Variants of a nanobody against a bacterial DUF433 protein

The target was a bacterial DUF433 domain-containing protein, or possibly one domain of it: MLVLTPKSYVEYRNDAYWVEGTRISLDSIVYTFRQGLSPESIVQSFPLLTLEQVYGAIAFYLANCTEIDAYLAAEEAAFDSMPQPLQASDPDLHNKLVAAKVARQQL

The binder was a nanobody with this starting sequence: EVQVVESGGGLVQPGGSLRLSCAASGFSSSGIIRRTGWYRQAPGNQHERVAIIFNGGVTEYPDSVKGRFTISRDNAKNTGYLQMNSLKSEDTAVYYCATRIHSPDEPRRTYWGQGTQVTVSS

Folding the sequences together gives this model.
């Protein structure tokens, strides 16, 4: 009798969740799913994924909604709260660095 | 190393249009653009996000620009775009692109461009 091996569809690696064995973030699947797109529509945006992988990622999300929602919210907050660019936060220092760079390039 | 470069700013009359570009380069082939955002800052003001696009193509805009600004991406060129229509004097600012690059093999980082000036004046 042949026993099928259970399959994992999401891995945690490098401080983020990914579709197993790919460079596609779980974020990408979850955000399109939240917009109401079907798995069949979602897979059309990800030519390296199978429909199986998309369904597997959605099933993982649905099984772990609370933790994954918190994980996504933290990443959004981190991106939105990033310090302003040096030019915007310290324009005097930024201008000095730009001037020094231009001067070196003109020599 | 990783560079993010904006272009397309300039002087335009009220009601006019501009298209900004945000080109990302210098990251390894394993890195992906996870998010791209456009921010603006007028003198004396805090920065304001005016558009964001996620890896899956979802977009968000604040009410101040909704319906006038459109963010998009060309993944083959690793370039984001901000189409700005029906420009108003209130849109005058330095516009910055922020790009979040991440992969299973590289730590996530956010890179900012140098800024491009947009001036809306009659």
């Amino acid at each position: 009798m042949l026993v099928l091996t259970p399959k994992s569809y999401v891995e945690y690696r490098n401080d983020a969740y990914w579709v197993e064995g790919t460079r596609i973030s779980l974020d990408s699947i979850v955000y399109t799913f939240r917009q109401g797109l079907s798995p069949e529509s979602i897979v059309q945006s990800f030519p390296l994924l199978t429909l199986e992988q998309v369904y597997g990622a959605i099933a993982f999300y649905l099984a772990n909604c609370t933790e994954i929602d918190a994980y996504l919210a933290a990443e959004e907050a981190a991106f939105d709260s990033m310090p302003q660019p040096l030019q915007a936060s310290d324009p005097d220092l930024h201008n000095k660095l730009v001037a020094a760079k231009v001067a070196r390039q003109q020599l | 190393e990783v560079q993010v470069v904006e272009s397309g700013g300039g002087l335009v009359q009220p009601g006019g249009s501009l298209r900004l570009s945000c080109a990302a380069s210098g990251f390894s082939s394993s890195g992906i653009i996870r998010r791209t955002g456009w921010y603006r800052q007028a003198p004396g003001n805090q920065h304001e996000r005016v558009a964001i696009i996620f890896n899956g193509g979802v977009t968000e805009y604040p009410d101040s620009v909704k319906g006038r600004f459109t963010i998009s991406r060309d993944n083959a060129k690793n370039t984001g775009y901000l189409q700005m229509n029906s420009l108003k004097s209130e849109d005058t600012a330095v516009y910055y692109c922020a790009t979040r690059i991440h992969s299973p093999d590289e730590p996530r980082r956010t890179y900012w461009g140098q800024g491009t000036q947009v001036t809306v004046s009659s």

The site on the target included an aromatic and polar patch (R13, N14, W18, R23), acidic helical residues (D27, E75, E76, D80) and hydrophobic side chains such as Y31, F79 and M82. Residues are numbered sequentially along each chain, not by an antibody scheme. All structures and binding effects were computed, and none was measured. Each mutant was built from and compared with the incumbent, the best design up to that point.

The first mutant, G31A with R34K in CDR1, was predicted to be harmless but no better. K34 kept the arginine's salt bridge to target D27 and hydrogen bond to Y71, and added a bridge to E75 and packing against W18, S25 and D27. The backbone of A31 bonded to target R23, which glycine had only grazed. These extra contacts brought no evident benefit, and the starting design stayed.

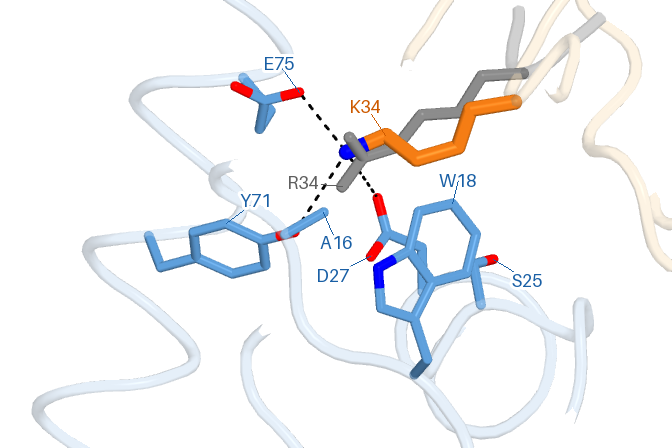
R34K is shown with the old side chain in gray, the new one in orange, and target residues including W18, D27, Y71 and E75 in blue. Each close-up shows one of several predicted models, with close polar atoms joined by dashes; a bond that most other predictions lack is treated as absent in the text.

H102G, in CDR3, was strongly favored by the calculation and became the incumbent. Histidine had rested against target W18 and bonded to the backbone of N14, whereas glycine hardly reached W18. Elsewhere, binder R35 and R49 gained salt bridges to target E76, while binder R34 lost its bond to target Y71. Removing the ring may have let the nanobody settle better against the acidic surface.

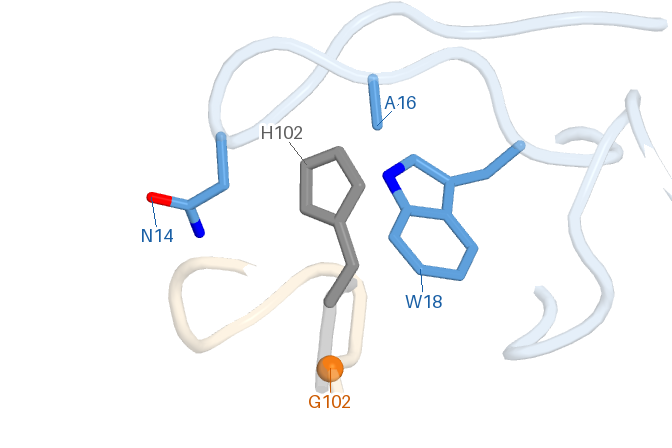
H102G is shown beside target N14, A16 and W18.

Combining R35V in CDR1 with S103F in CDR3 was predicted to be very harmful. R35 had formed salt bridges with target D27 and E76 and lain against F79, while S103 had only brushed target N14 and W18. The mutant could not be placed reliably on the target. Losing the arginine's charge was a plausible cause, but the two changes were not separated.

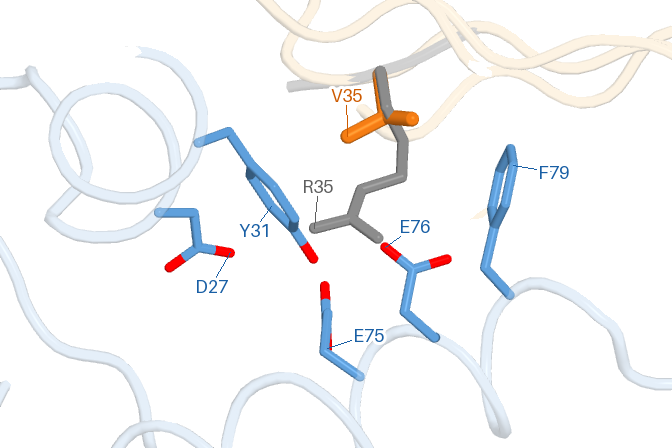
R35V is overlaid on the earlier design's pose, with target D27, Y31, E75, E76 and F79.

The calculation strongly disfavored S30Y in CDR1 paired with V58L in CDR2. The backbone of S30 had bonded to target R23, and V58 had sat against target Y31, T32 and Q35. Either larger side chain might have crowded its neighbors, but there was no trustworthy model of the complex to check.

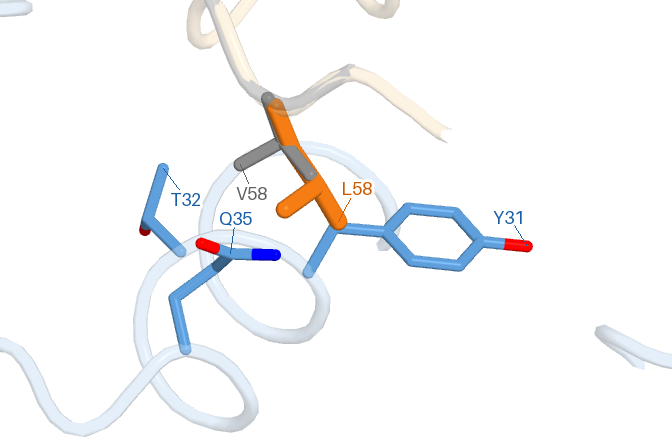
V58L is overlaid on the earlier design's pose, with target Y31, T32 and Q35.

R34G, in CDR1, was predicted to be helpful and was carried forward. The arginine had bridged to target D27 and E75, and glycine made no lasting contact. The nanobody shifted, however, and although it lost a few other contacts, its R108 gained a salt bridge to target D27 and a hydrogen bond to Y71. Arginine or lysine at position 34 may have occupied space that R108 could use to better effect.

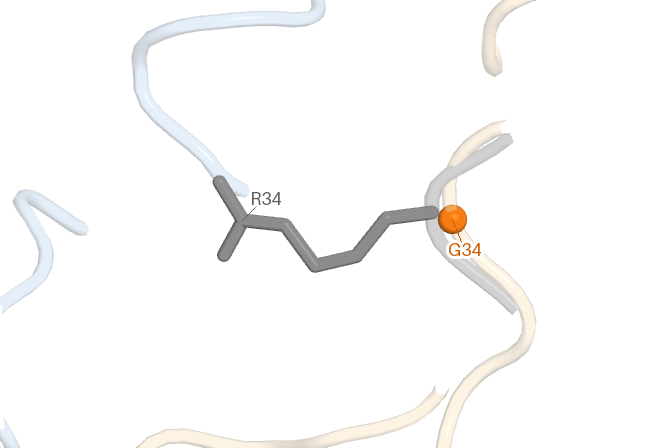
R34G is shown with the old binder laid onto the new pose and no target residue near enough to draw.

I52E in CDR2 with E106D in CDR3 was predicted to be neutral, so the incumbent stood. E52 still lay against target F79, as isoleucine had, but brought a negative charge close to target E76. Binder R35 traded its bridge to target D27 for one to E76 and a hydrogen bond to Y31, perhaps offsetting the repulsion. Either acid at position 106 only skimmed target N14.

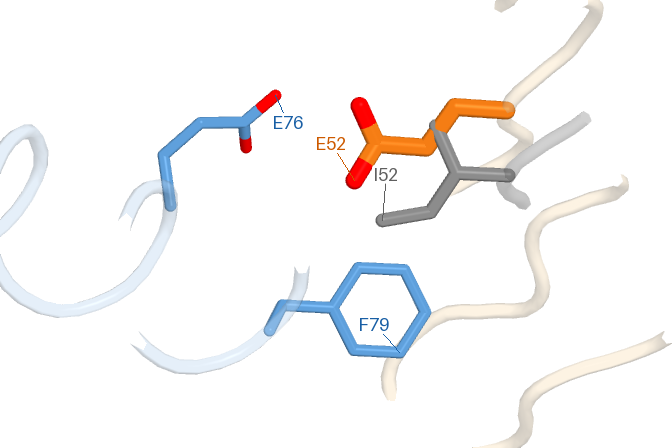
I52E is shown with target E76 and F79.

A98E, in CDR3, was heavily disfavored by the calculation. Both side chains touched target F79, but with glutamate the nanobody moved and its R35 lost the salt bridge to target D27. A longer, charged group was probably hard to accommodate where a methyl had met an aromatic ring.

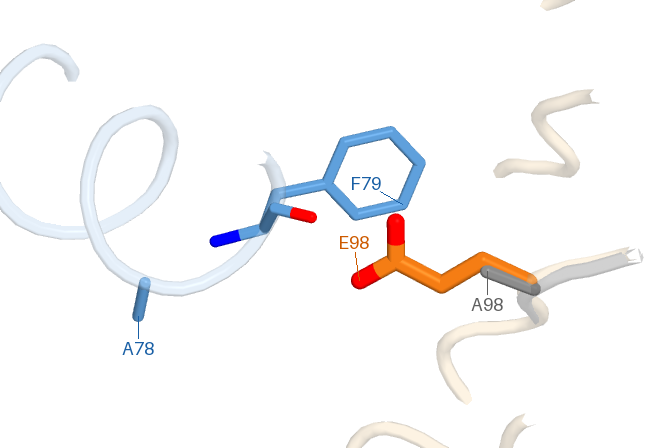
A98E is shown with target A78 and F79, the old binder laid onto the new pose.

The CDR3 change P104L was predicted to be harmful. Leucine preserved proline's backbone hydrogen bonds to target R13 and N14 and its packing against R13 and W18, but no longer lay against R23. New contacts from binder G31, I32 and H47 did not compensate. Proline's ring restricts the backbone and may have held the loop in a shape that suited this patch.

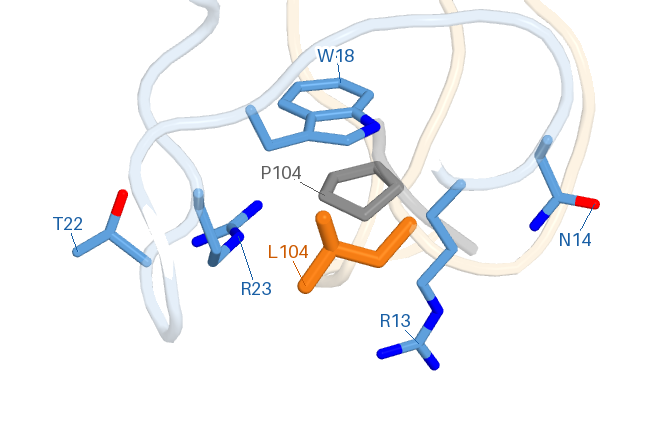
P104L is shown among target R13, N14, W18, T22 and R23.

For T110V, also in CDR3, the predicted harm was large. Threonine had contacted target F79 and M82, while valine kept only F79. The nanobody shifted, gaining contacts through its R35 and Y39 but losing the packing of its I32 against target R23. Since valine is nearly the same size as threonine, the hydroxyl may have mattered, although no hydrogen bond from it to the target was seen.

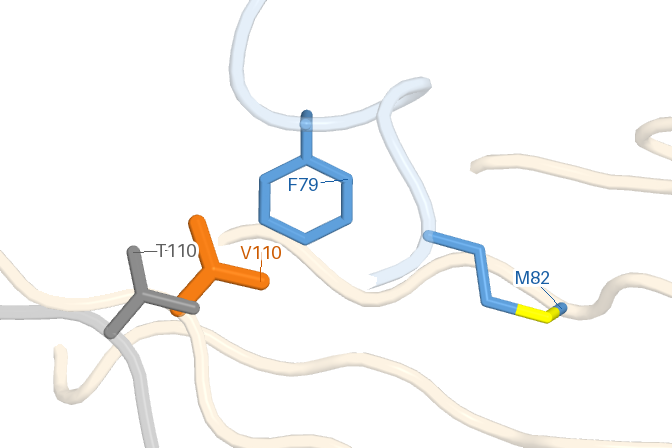
T110V is shown with target F79 and M82.

The calculation disfavored G56S in CDR2. Glycine had lightly touched target T32, S45 and F46, and serine pressed more closely on F46. Binder R35 regained its bridge to target E76, but binder V58 came away from target Y31. Even a small side chain may have disturbed the fit of this loop.

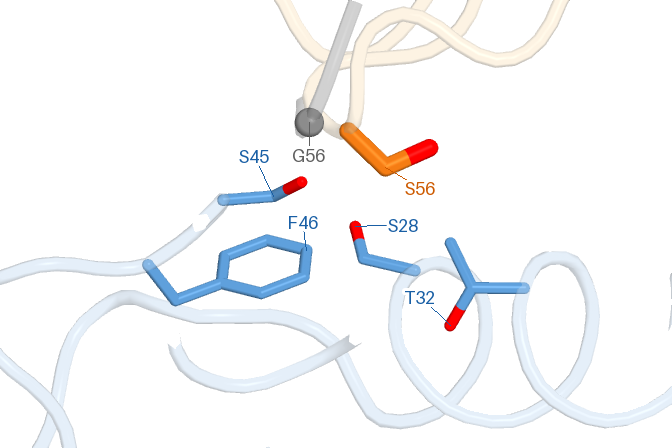
G56S is shown near target S28, T32, S45 and F46.

Together, S29N and S30W in CDR1 were predicted to be very harmful. Both serines had made backbone hydrogen bonds to target R23, and neither replacement held a stable contact. The loop had probably been displaced. Both mutants with an aromatic residue at position 30 fared badly, but each carried a second change, so the blame remained uncertain.

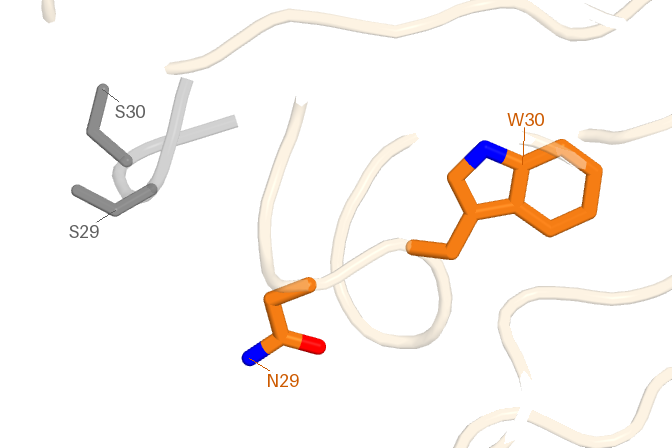
S29N and S30W are shown with the old binder laid onto the new pose and no target residue near enough to draw.

P104Y, in CDR3, was strongly disfavored in the prediction. Tyrosine reached target E11 with packing and a hydrogen bond, but the pose shifted, and proline's packing against target R23 and backbone bond to R13 were gone. As with leucine, a larger residue lacking proline's constraint seemed to fit this patch less well.

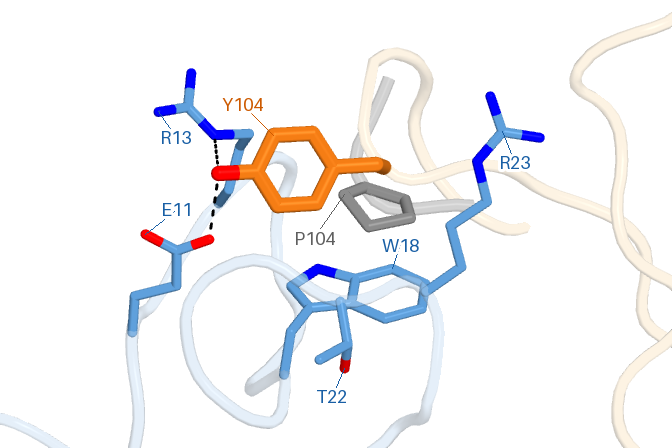
P104Y is shown among target E11, R13, W18, T22 and R23.

G102V, in CDR3, was predicted to do substantial harm. Valine packed against target W18, which glycine had scarcely met, and contacts with target M82 and S45 appeared elsewhere. Those gains did not explain the result. Histidine and valine had now both fared far worse than glycine, suggesting that the loop needed either the room or glycine's backbone freedom.

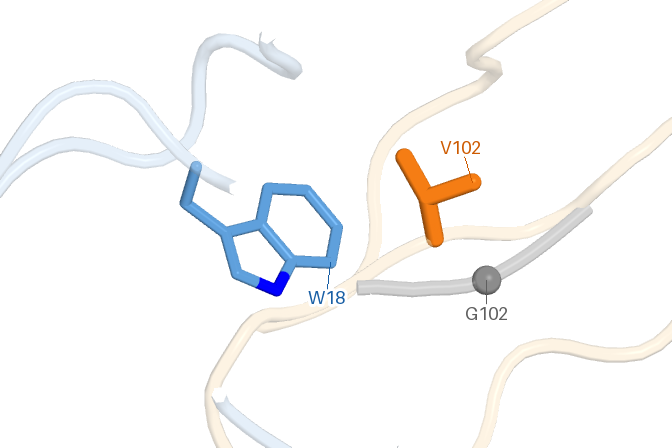
G102V is shown beside target W18.

The calculation favored T36I in CDR1 with N55L in CDR2, and this mutant became the incumbent. N55 had only brushed target S28, T32 and F46, whereas leucine packed against F46, a natural partner for a nonpolar side chain. T36 had made no stable contact, and isoleucine just reached target F79. Binder H47 also gained packing on target M82, while binder V58 left target Y31. Better hydrophobic contact was a likely reason, though neither change was tested alone.

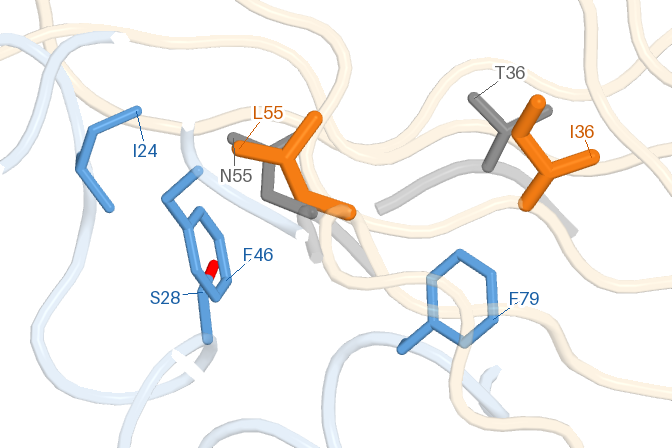
N55L and T36I are shown with target I24, S28, F46 and F79.

S103Y, in CDR3, was predicted to be harmful. Neither serine nor tyrosine made much contact, but their neighbors suffered: binder P104 lost its packing against target R13 and W18, and binder D105 lost its salt bridge to target R13. The bulky ring probably distorted the loop.

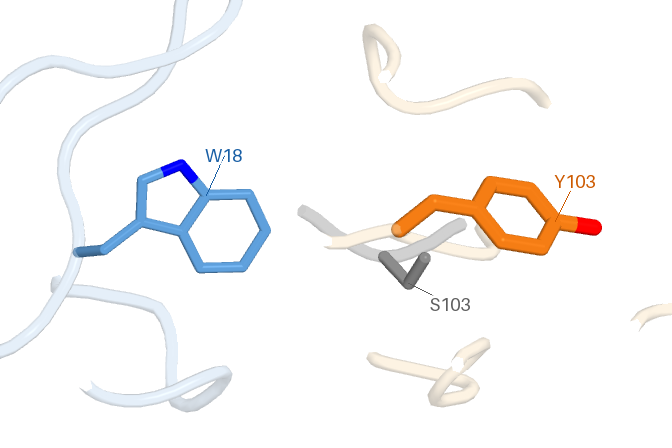
S103Y is shown beside target W18.

I32T, in CDR1, made little predicted difference and was not kept. Isoleucine had leaned on target R23, and the smaller, more polar threonine hardly touched it, which suggested that this side-chain contact contributed little.

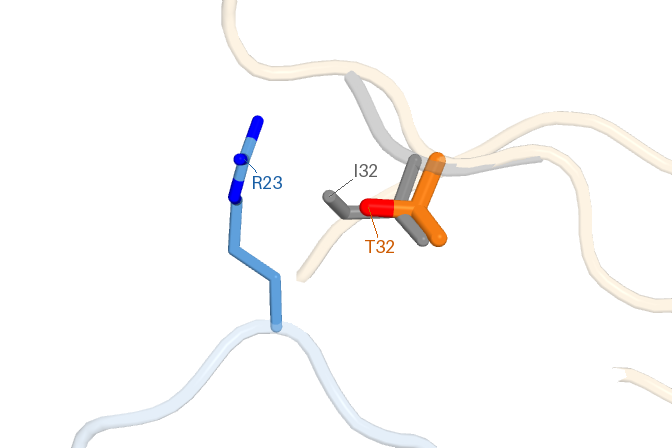
I32T is shown beside target R23.

The best design overall carried R34G, T36I, N55L and H102G. It was strongly favored over the start by the calculation, and its interface was modelled with confidence. Its sequence was: EVQVVESGGGLVQPGGSLRLSCAASGFSSSGIIGRIGWYRQAPGNQHERVAIIFLGGVTEYPDSVKGRFTISRDNAKNTGYLQMNSLKSEDTAVYYCATRIGSPDEPRRTYWGQGTQVTVSS

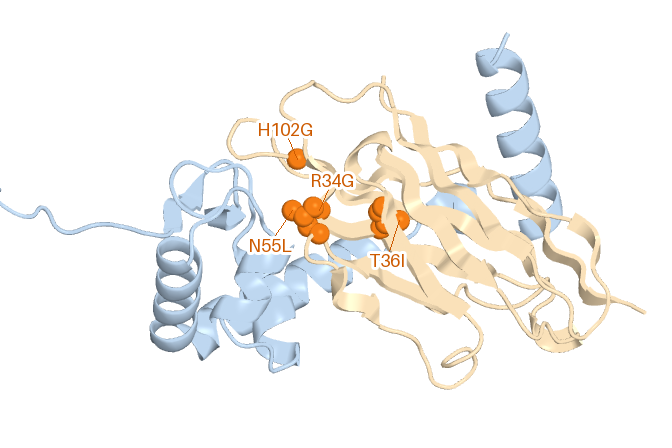
The whole final complex is shown with the target in pale blue, the binder in pale orange and the side chains that differ from the start as orange spheres.

For this target, the predictions favored a binder that met the acidic helices with well-placed arginines. Binder R35, R49, R100 and R108 together engaged target D27, E75, E76 and D80, while position 34 did better as glycine than with a positive charge. Around target F79, alanine was preferred at binder position 98 and threonine at 110, with framework Y39, H47, Y96 and W112 covering target F79 to L86. Leucine at binder position 55, against target F46, was favored jointly with isoleucine at 36.

At the target's R13, W18 and R23 patch, loop shape appeared to matter most. The predictions favored binder G102, a small residue at 103 and P104, with D105 paired to target R13 and the backbones of binder S29 and S30 bonded to target R23. They argued against added bulk at binder positions 56 and 102 to 104, glutamate at 98 and valine at 110, and, less certainly, against losing R35 or placing an aromatic residue at 30.